Nanobody mutations against a bacterial J domain-containing protein

The target is a bacterial J domain-containing protein, or possibly one domain of it: MQLERCFEILEIKPGADIEEIKAAYRDAVAVWHPDRFASNPRLKKKAEKKLKEINAAYETLLAHQGGTRNKGSTEGETQSNVEAVAELGTRLVLQACHFIVQKMKRL

The starting binder is a nanobody with three binding loops, CDR1 to CDR3: QVQLVESGGGLVRTGGSLRLSCAASGSTDDILFWKWYRQAPGLQREWIATIFEDGLELYASSVEGRFTGSRENEETVYLYLNNLEPEDTAVYYCEVYDIGDLKYYWGQGTQVTVSS

The predicted pose of the binder on its target:
Amino acid sequence: MQLERCFEILEIKPGADIEEIKAAYRDAVAVWHPDRFASNPRLKKKAEKKLKEINAAYETLLAHQGGTRNKGSTEGETQSNVEAVAELGTRLVLQACHFIVQKMKRL
Amino acid sequence: QVQLVESGGGLVRTGGSLRLSCAASGSTDDILFWKWYRQAPGLQREWIATIFEDGLELYASSVEGRFTGSRENEETVYLYLNNLEPEDTAVYYCEVYDIGDLKYYWGQGTQVTVSS
């Protein structure tokens, strides 16, 4: 997922720091968590779809911030960091989805 | 890294009450929500409650009206178990979701035993 799209999804400006990104994510989950709509199956499904998008955006931004901060002392790795962020974001989303499915099976 | 310790379990008679607690330690600033599960011998774990940072509390239908969660602070959550029955006998587990590292953490559980 492109970084510009991630900032749009979280409704924050590009260049937001990690604390602003975390605060936006907390707000988005508070609004869109599907369990808030448990008595309305149609709204619950809409919220599930929205939360997937929010989670993917946050995971992408978190991985980008980690890579950028960790490699701030080495300027020549910007292009490789972008590629690493994309791959890491995809893996984290898949891991989160798998964990949620396993938890639902237990219920 | 987050470490969880559940406590407050024990032996209680049918109709009795217990208060379970879940204490988190380590890097706890990024915990977003807390869940309670239980597992009876030979059965799969059963979700029983979710407690969100904003105060929203959700319960499984099997315990709704009898169990009440509360968040004491950023590091401690309680689960009040009321009107206990023998089928509530299980190991009770606390779980957190940490948005700093995108991981779920569990404790070792606390045993609740309800006698006739």
């Amino acid at each position: 997922m492109q970084l510009e799209r991630c900032f749009e999804i979280l409704e924050i400006k590009p260049g937001a720091d990690i604390e602003e990104i975390k605060a936006a994510y907390r707000d988005a989950v508070a609004v869109w968590h599907p369990d808030r709509f448990a008595s309305n199956p149609r709204l619950k499904k809409k919220a599930e779809k929205k939360l997937k998008e929010i989670n993917a955006a946050y995971e992408t931004l978190l991985a980008h911030q980690g890579g950028t901060r960790n490699k701030g002392s080495t300027e020549g790795e910007t292009q490789s960091n972008v590629e690493a962020v994309a791959e890491l974001g995809t893996r984290l989303v898949l891991q989160a989805c798998h964990f949620i499915v396993q938890k639902m099976k237990r219920l | 890294q987050v470490q969880l310790v559940e406590s407050g379990g024990g032996l209680v008679r049918t109709g009795g009450s217990l208060r379970l607690s879940c204490a988190a330690s380590g890097s706890t600033d990024d915990i977003l929500f807390w869940k309670w599960y239980r597992q009876a011998p030979g059965l799969q774990r059963e979700w029983i409650a979710t407690i969100f940072e904003d105060g929203l509390e959700l319960y499984a239908s099997s315990v709704e009206g009898r169990f009440t969660g509360s968040r004491e602070n950023e590091e401690t959550v309680y689960l009040y178990l009321n009107n206990l029955e023998p089928e509530d006998t299980a190991v009770y587990y606390c779980e957190v979701y940490d948005i700093g590292d995108l991981k779920y953490y569990w404790g070792q559980g606390t045993q609740v035993t309800v006698s006739s």

The site is mostly helical. The target offers charged side chains at Lys22, Arg26, Asp35, Arg36 and Glu59, alongside Tyr25, Val29, His33, Tyr58 and Leu62. Numbering is sequential along each chain, not by an antibody scheme.

All structures and outcomes here are a model's predictions, computed rather than measured. Each design is made from the running best, initially the starting nanobody, and compared with it.

What does Y97W do in CDR3, where the binder's Tyr97 only grazes the target's Tyr25?

Prediction: The modelled interface is about as good as before, and the running best stays. The model cannot place this design reliably, so what the larger ring touches is unknown.

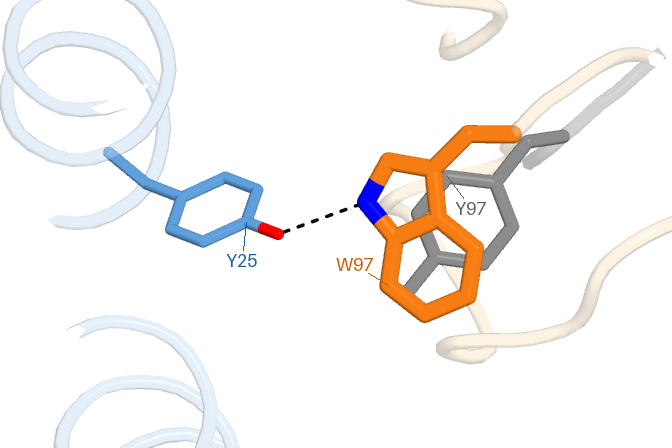
Y97W near target Tyr25, with the old side chain gray, the new one orange and target residues blue, as in all close-ups. Here and below, any dashes link polar atoms that lie close in one sampled model; some don't hold up in repeat predictions, and the text doesn't count them.

How do F33Y, G100D and L102P fare together? Binder Phe33 in CDR1 has no steady contact, while in CDR3 Gly100 brushes target Leu62 and Leu102 rests against target Tyr58, Glu59 and Leu62.

Prediction: This design is predicted to bind worse and is dropped. It has no dependable pose. Proline may cost Leu102's packing and constrain the loop, though the three effects cannot be separated here.

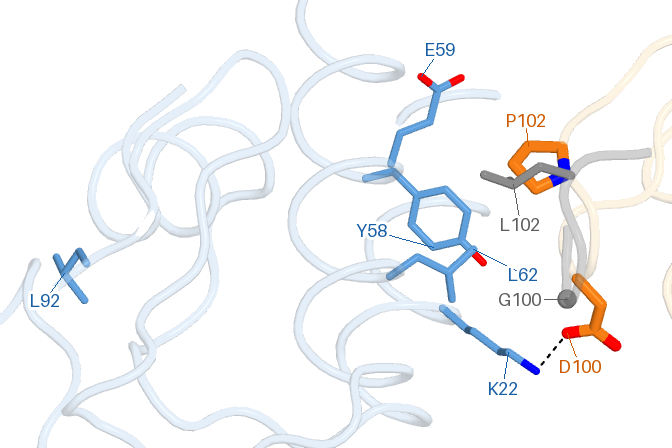
L102P and G100D with target Lys22, Tyr58, Glu59 and Leu62.

What about G100D alone, replacing the glycine that skims target Leu62?

Prediction: Expected affinity is essentially unchanged, and the mutation is not kept. Asp100 forms a salt bridge with target Lys22, and the binder's framework Trp47 gains a hydrogen bond to target Asp35. Exposed charge pairs often yield little, since both partners must give up water.

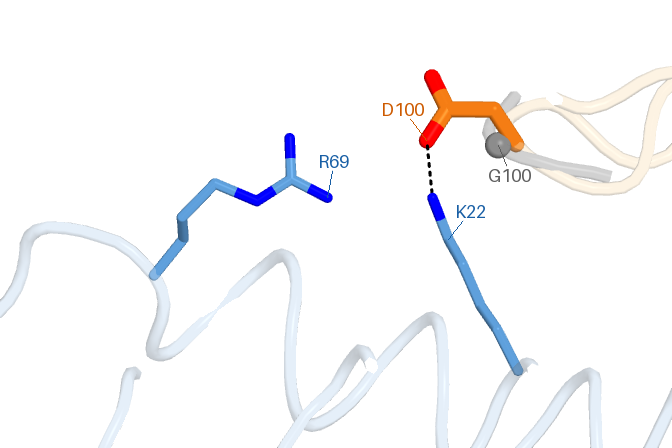
G100D with target Lys22 and Arg69.

What follows from D29A, D30I and L32V in CDR1? Binder Asp29 has a backbone hydrogen bond with target Arg26, Asp30 forms salt bridges with target Lys22 and Arg26, and Leu32 lies against target Arg26 and Val29.

Prediction: The modelled interface deteriorates, and the running best stands. No pose is trustworthy, but removing acids near a basic patch while shortening the leucine plausibly costs both attraction and fit.

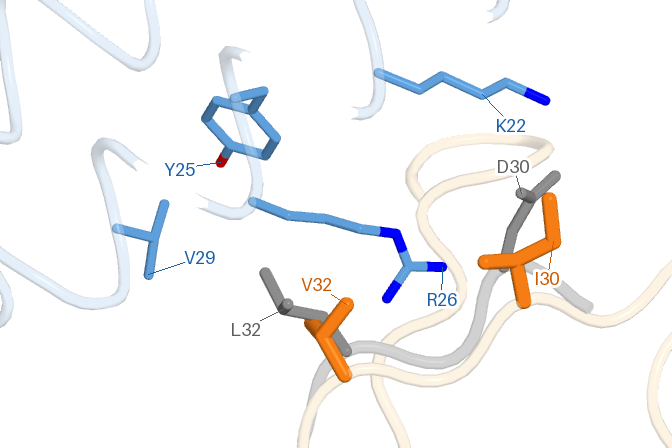
D30I and L32V, overlaid on the earlier pose, with target Lys22, Tyr25, Arg26 and Val29.

What happens with F33Y alone, adding a hydroxyl to a CDR1 ring that has no steady target contact?

Prediction: By the model, binding is about as likely as before, so the mutation is left out. Binder Tyr33 now leans on target His33 and hydrogen-bonds to it, without evident gain. With F33Y and G100D each neutral alone, suspicion for their earlier joint loss falls on L102P or the combination.

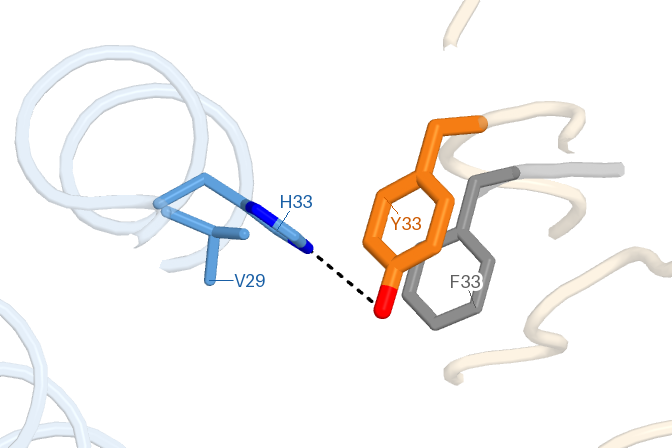
F33Y with target Val29 and His33.

How does the binder respond to D29Q, E95D and L102F? Its Asp29 hydrogen-bonds through the backbone to target Arg26, Glu95 in CDR3 has no consistent partner, and Leu102 sits against target Tyr58, Glu59 and Leu62.

Prediction: These mutations are expected to reduce affinity and are discarded. The pose is uncertain. A rigid phenyl ring may fit poorly in the leucine's place, but the other mutations could also be responsible.

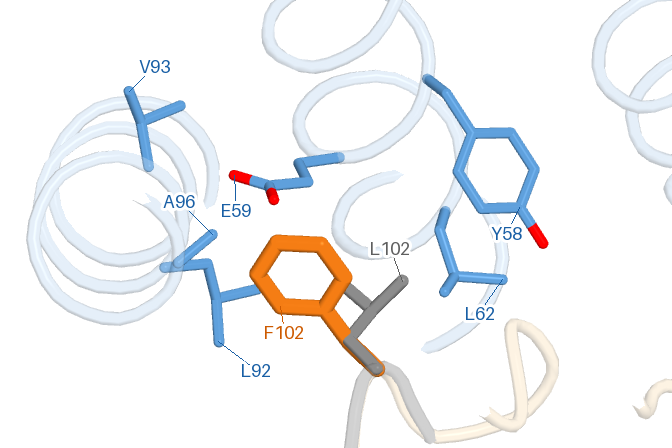
L102F, overlaid on the earlier pose, with target Tyr58, Glu59 and Leu62.

What comes of E95Q, which neutralizes a CDR3 acid with no lasting target contact?

Prediction: Modelled binding holds level, and the running best is unchanged. Gln95 finds no steady partner either. The pose shifts and binder Asp54 loses its salt bridge to target Arg36, suggesting that neither this bridge nor the charge at 95 is essential.

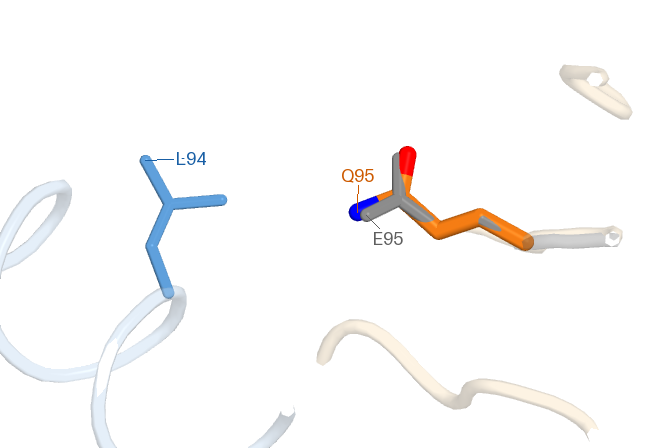
E95Q near target Leu94, with the old binder overlaid on the new pose.

What is the effect of I31V, E53L and Y97R? Binder Ile31 in CDR1 lightly touches target Arg26, Glu53 in CDR2 forms a salt bridge with that arginine, and Tyr97 grazes target Tyr25.

Prediction: The model finds this design less likely to bind, and it is set aside. It yields no reliable pose. Losing an acidic partner for Arg26 while adding positive charge is one plausible cause.

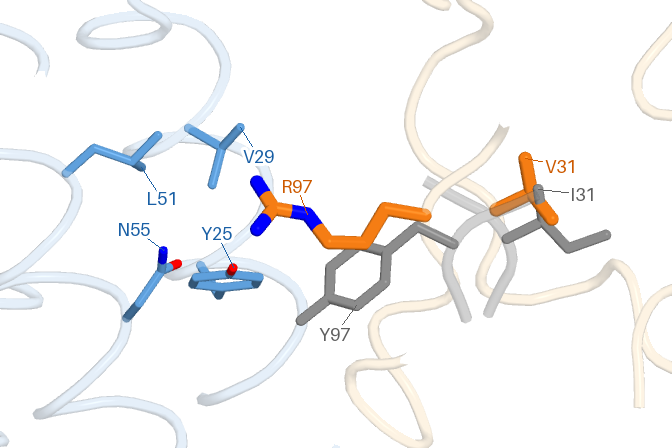
Y97R and I31V with target Tyr25, Val29, Leu51 and Asn55.

What do F33Y, L56T and Y97W do together? Binder Phe33 has no steady contact, Leu56 in CDR2 rests on target Arg36, and Tyr97 just reaches target Tyr25.

Prediction: The modelled interface improves, and this becomes the running best. In a shifted pose, binder Tyr33 lies against target Val29 and His33, Trp97 hydrogen-bonds to target Tyr25, and Leu32 also packs against Tyr25. Thr56 only brushes Arg36, which loses its salt bridge to binder Asp54. Neither aromatic mutation helps alone, so they may cooperate, or L56T may contribute.

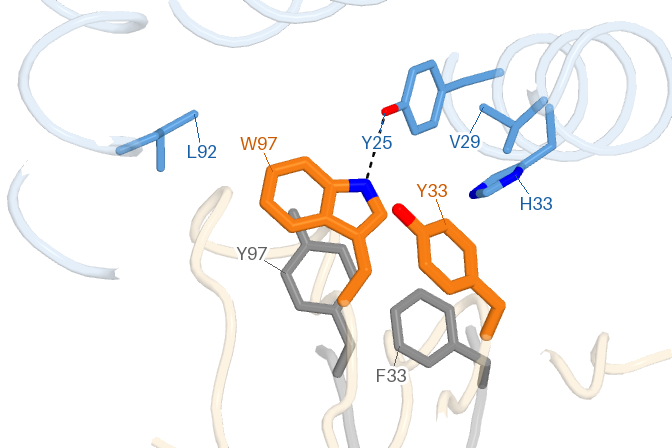
F33Y and Y97W with target Tyr25, Val29 and His33.

How do L32R, Y33F and K35I play out in CDR1? Binder Leu32 nestles against target Tyr25, Arg26 and Val29, Tyr33 meets target Val29 and His33, and Lys35 forms a salt bridge with target Asp35.

Prediction: The design is predicted to bind far worse and is not kept. With no credible pose, the cause is inferred: arginine brings positive charge beside target Arg26, while the tyrosine hydroxyl and the lysine's salt bridge both disappear.

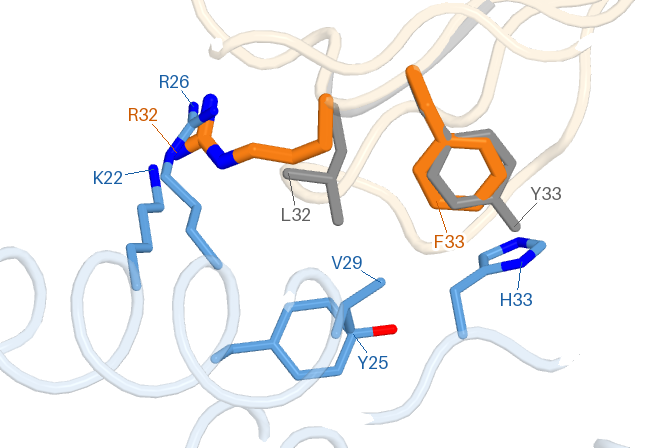
L32R and Y33F, overlaid on the earlier pose, with target Tyr25, Arg26, Val29 and His33.

What does Y33R do by itself, replacing the binder ring that lies against target Val29 and His33?

Prediction: It is expected to reduce affinity sharply, so Tyr33 stays. The model settles on no pose. Since phenylalanine and tyrosine both serve in the starting background, this spot probably suits an uncharged ring better than a flexible cation.

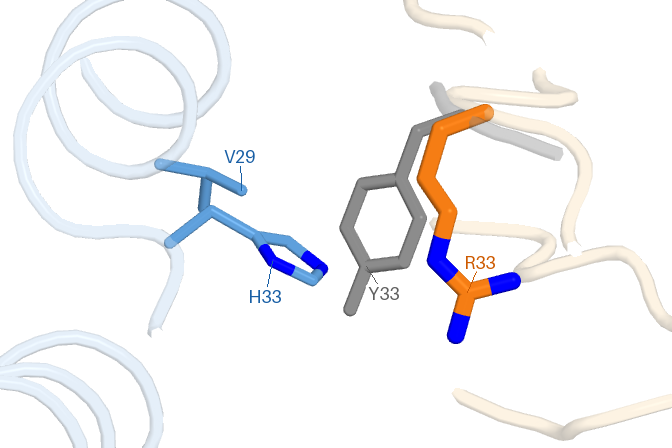
Y33R with target Val29 and His33.

What about L32I, Y33K and L58W? Binder Leu32 contacts target Tyr25, Arg26 and Val29, Tyr33 contacts target Val29 and His33, and Leu58 in CDR2 rests on target Asp35 and Arg36.

Prediction: The modelled interface deteriorates greatly, and the running best holds. No dependable pose emerges. Lysine at 33 echoes the arginine result, although isoleucine's branching or tryptophan's bulk could add to the loss.

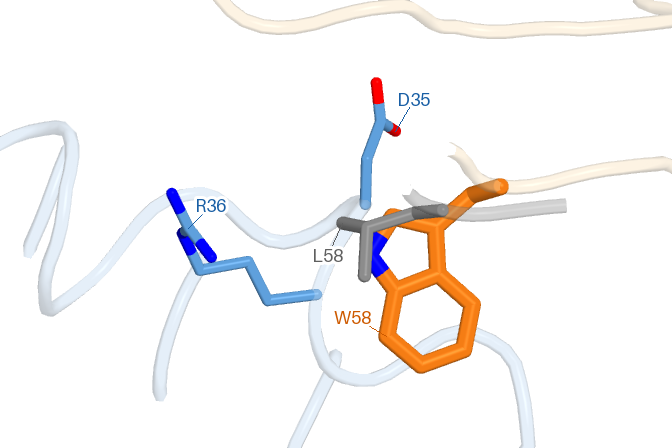
L58W with target Asp35 and Arg36.

What happens when L58G removes the CDR2 side chain resting on target Asp35 and Arg36?

Prediction: The mutation is predicted to stabilize the complex and enters the running best. Gly58 hardly touches Asp35, but the pose shifts, binder Asp54 regains its salt bridge to target Arg36, and Thr56 hydrogen-bonds to the same arginine. Removing a greasy side chain from beside these charges may let CDR2 settle more comfortably.

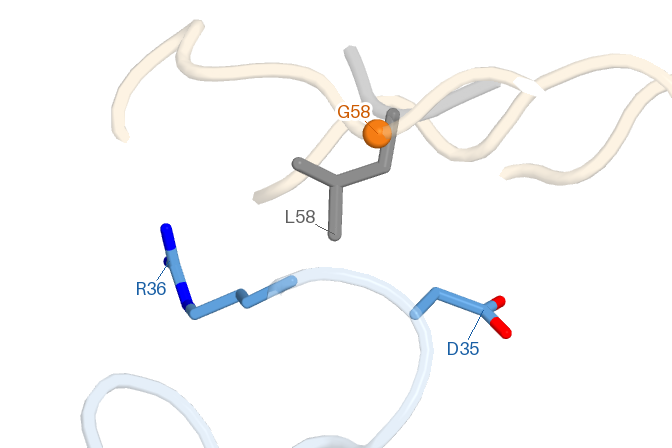
L58G with target Asp35 and Arg36.

How do D30F, T50A and E53D fare? Binder Asp30 pairs with target Lys22 and Arg26. In CDR2, Thr50 packs against and hydrogen-bonds to target Asp35, while Glu53 pairs with target Arg26.

Prediction: Binding becomes much less likely, by the model, and the design is dropped. Its pose is unresolved. It removes one acid, shortens another and deletes a hydroxyl, so polar contacts may suffer on both sides of the site.

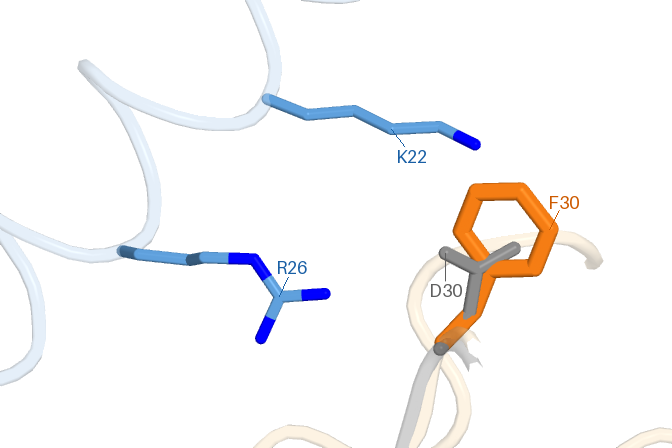
D30F, overlaid on the earlier pose, with target Lys22 and Arg26.

What does G100R do at the CDR3 glycine that brushes target Leu62?

Prediction: Predicted binding stays about the same, and the mutation is not adopted. The pose shifts, with Arg100 only skimming target Lys22. As either charge is tolerated, position 100 probably lies at the rim, where a long side chain can reach solvent.

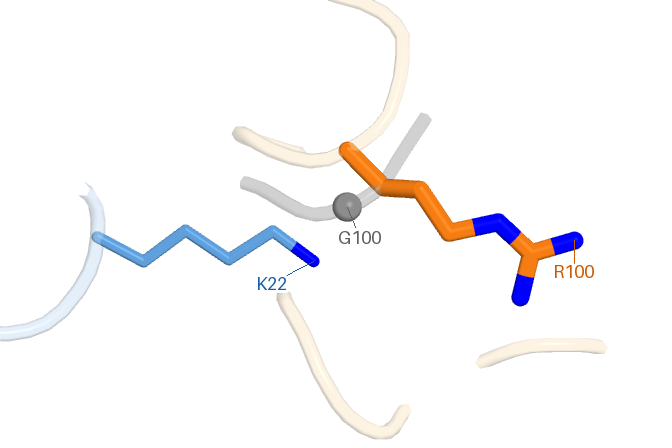
G100R with target Lys22.

What follows from L32V, I99T and L102P? Binder Leu32 packs against target Tyr25, Arg26 and Val29. In CDR3, Ile99 sits among target Lys22, Tyr25, Arg26 and Tyr58, with a backbone hydrogen bond to Tyr58, and Leu102 meets target Tyr58, Glu59 and Leu62.

Prediction: The mutations are predicted to destabilize the complex severely, and none is kept. There is no reliable pose. All three trim nonpolar side chains that fit against the target's helices, which likely erodes the packing, though their shares are unknown.

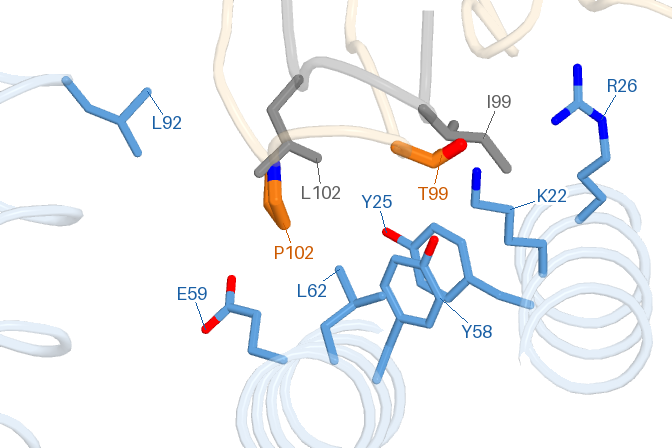
I99T and L102P with target Lys22, Tyr25, Arg26, Tyr58, Glu59 and Leu62.

What is the effect of D30E, E53R and E95F? Binder Asp30 forms salt bridges with target Lys22 and Arg26, Glu53 also pairs with Arg26, and Glu95 has no steady contact.

Prediction: A large drop in affinity is expected, and the running best remains. The model cannot place the binder with confidence. Reversing the charge at 53 could repel target Arg26, but the longer acid at 30 and the ring at 95 are not cleared of blame.

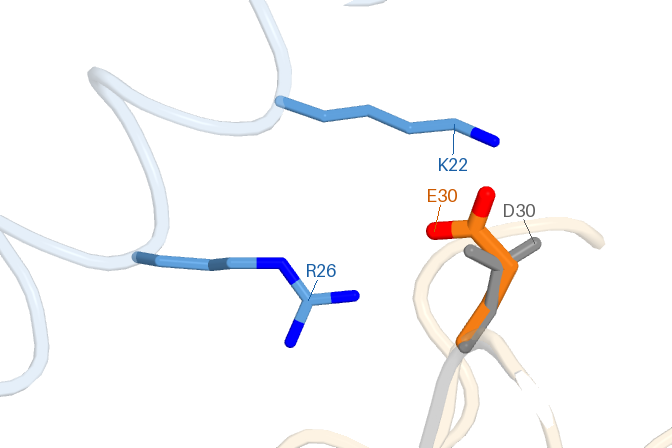
D30E, overlaid on the earlier pose, with target Lys22 and Arg26.

How does the binder respond to E57P, G100D and D101P? Its Glu57 in CDR2 and Asp101 in CDR3 lack steady contacts, and Gly100 grazes target Leu62.

Prediction: This design is predicted to bind better and becomes the running best. Asp100 packs against target Lys22 and forms a salt bridge with it, Pro101 brushes target Leu62, and Pro57 has no steady partner. As the pose shifts, binder Leu102 trades target Leu62 for Tyr25, and Asp54 and Thr56 lose their bonds to target Arg36. G100D alone is neutral in the starting background, so the prolines may help by stiffening the loops, but no mutation can be credited individually.

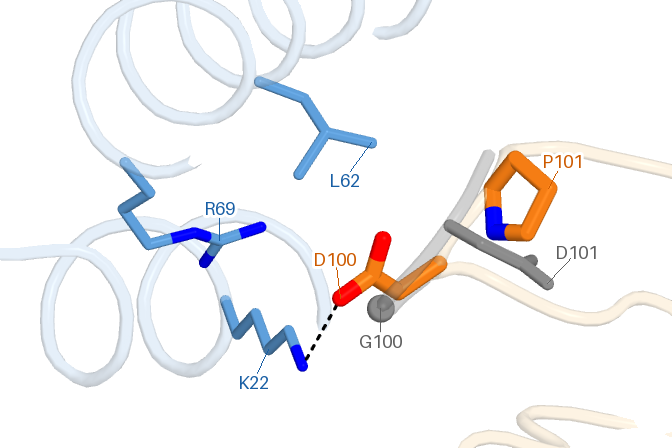
G100D and D101P with target Lys22, Leu62 and Arg69.

What comes of K35D in CDR1, where the binder's Lys35 forms a salt bridge with the target's Asp35?

Prediction: By the model, the design is far less likely to bind, so the lysine stays. No convincing pose is found. This lone mutation swaps an attractive pair for two facing acids, making lost pairing and repulsion the likely causes.

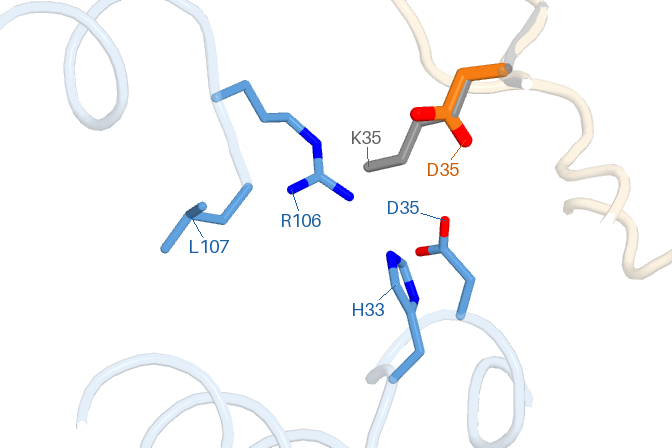
K35D, overlaid on the earlier pose, with target His33, Asp35, Arg106 and Leu107.

The overall best carries F33Y, L56T, E57P, L58G, Y97W, G100D and D101P: QVQLVESGGGLVRTGGSLRLSCAASGSTDDILYWKWYRQAPGLQREWIATIFEDGTPGYASSVEGRFTGSRENEETVYLYLNNLEPEDTAVYYCEVWDIDPLKYYWGQGTQVTVSS

It is predicted to bind far better than the starting nanobody, although the model is only moderately confident of its interface.

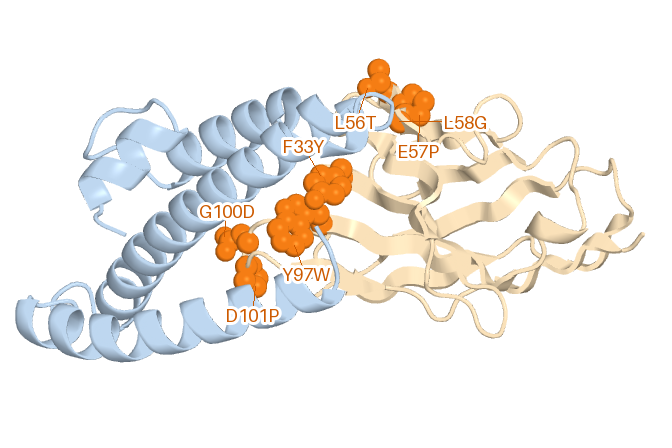
The whole final complex, with the target pale blue, the binder pale orange and side chains that differ from the start as orange spheres.

On the target's helices, the predictions favor acids at binder positions 30, 53 and, more optionally, 100, facing target Lys22 and Arg26. Beside them, the binder's nonpolar Leu32, Ile99 and Leu102 cover the surface around target Tyr25, Val29 and Tyr58, while Trp97 hydrogen-bonds to Tyr25. Support for these choices comes mostly from contacts and grouped mutations.

Single mutations give firmer guidance around target His33 and Asp35. Here the predictions favor an aromatic ring at binder position 33, lysine at 35 and glycine over leucine at 58. Binder Trp47 and Thr50 add hydrogen bonds to target Asp35, and Phe52 packs alongside, whereas polar bonds to target Arg36 appear dispensable. The predictions argue against a positive charge at binder position 33 or an acid at 35 and, less directly, against removing the acids facing Arg26 or shrinking the nonpolar side chains that meet the helices.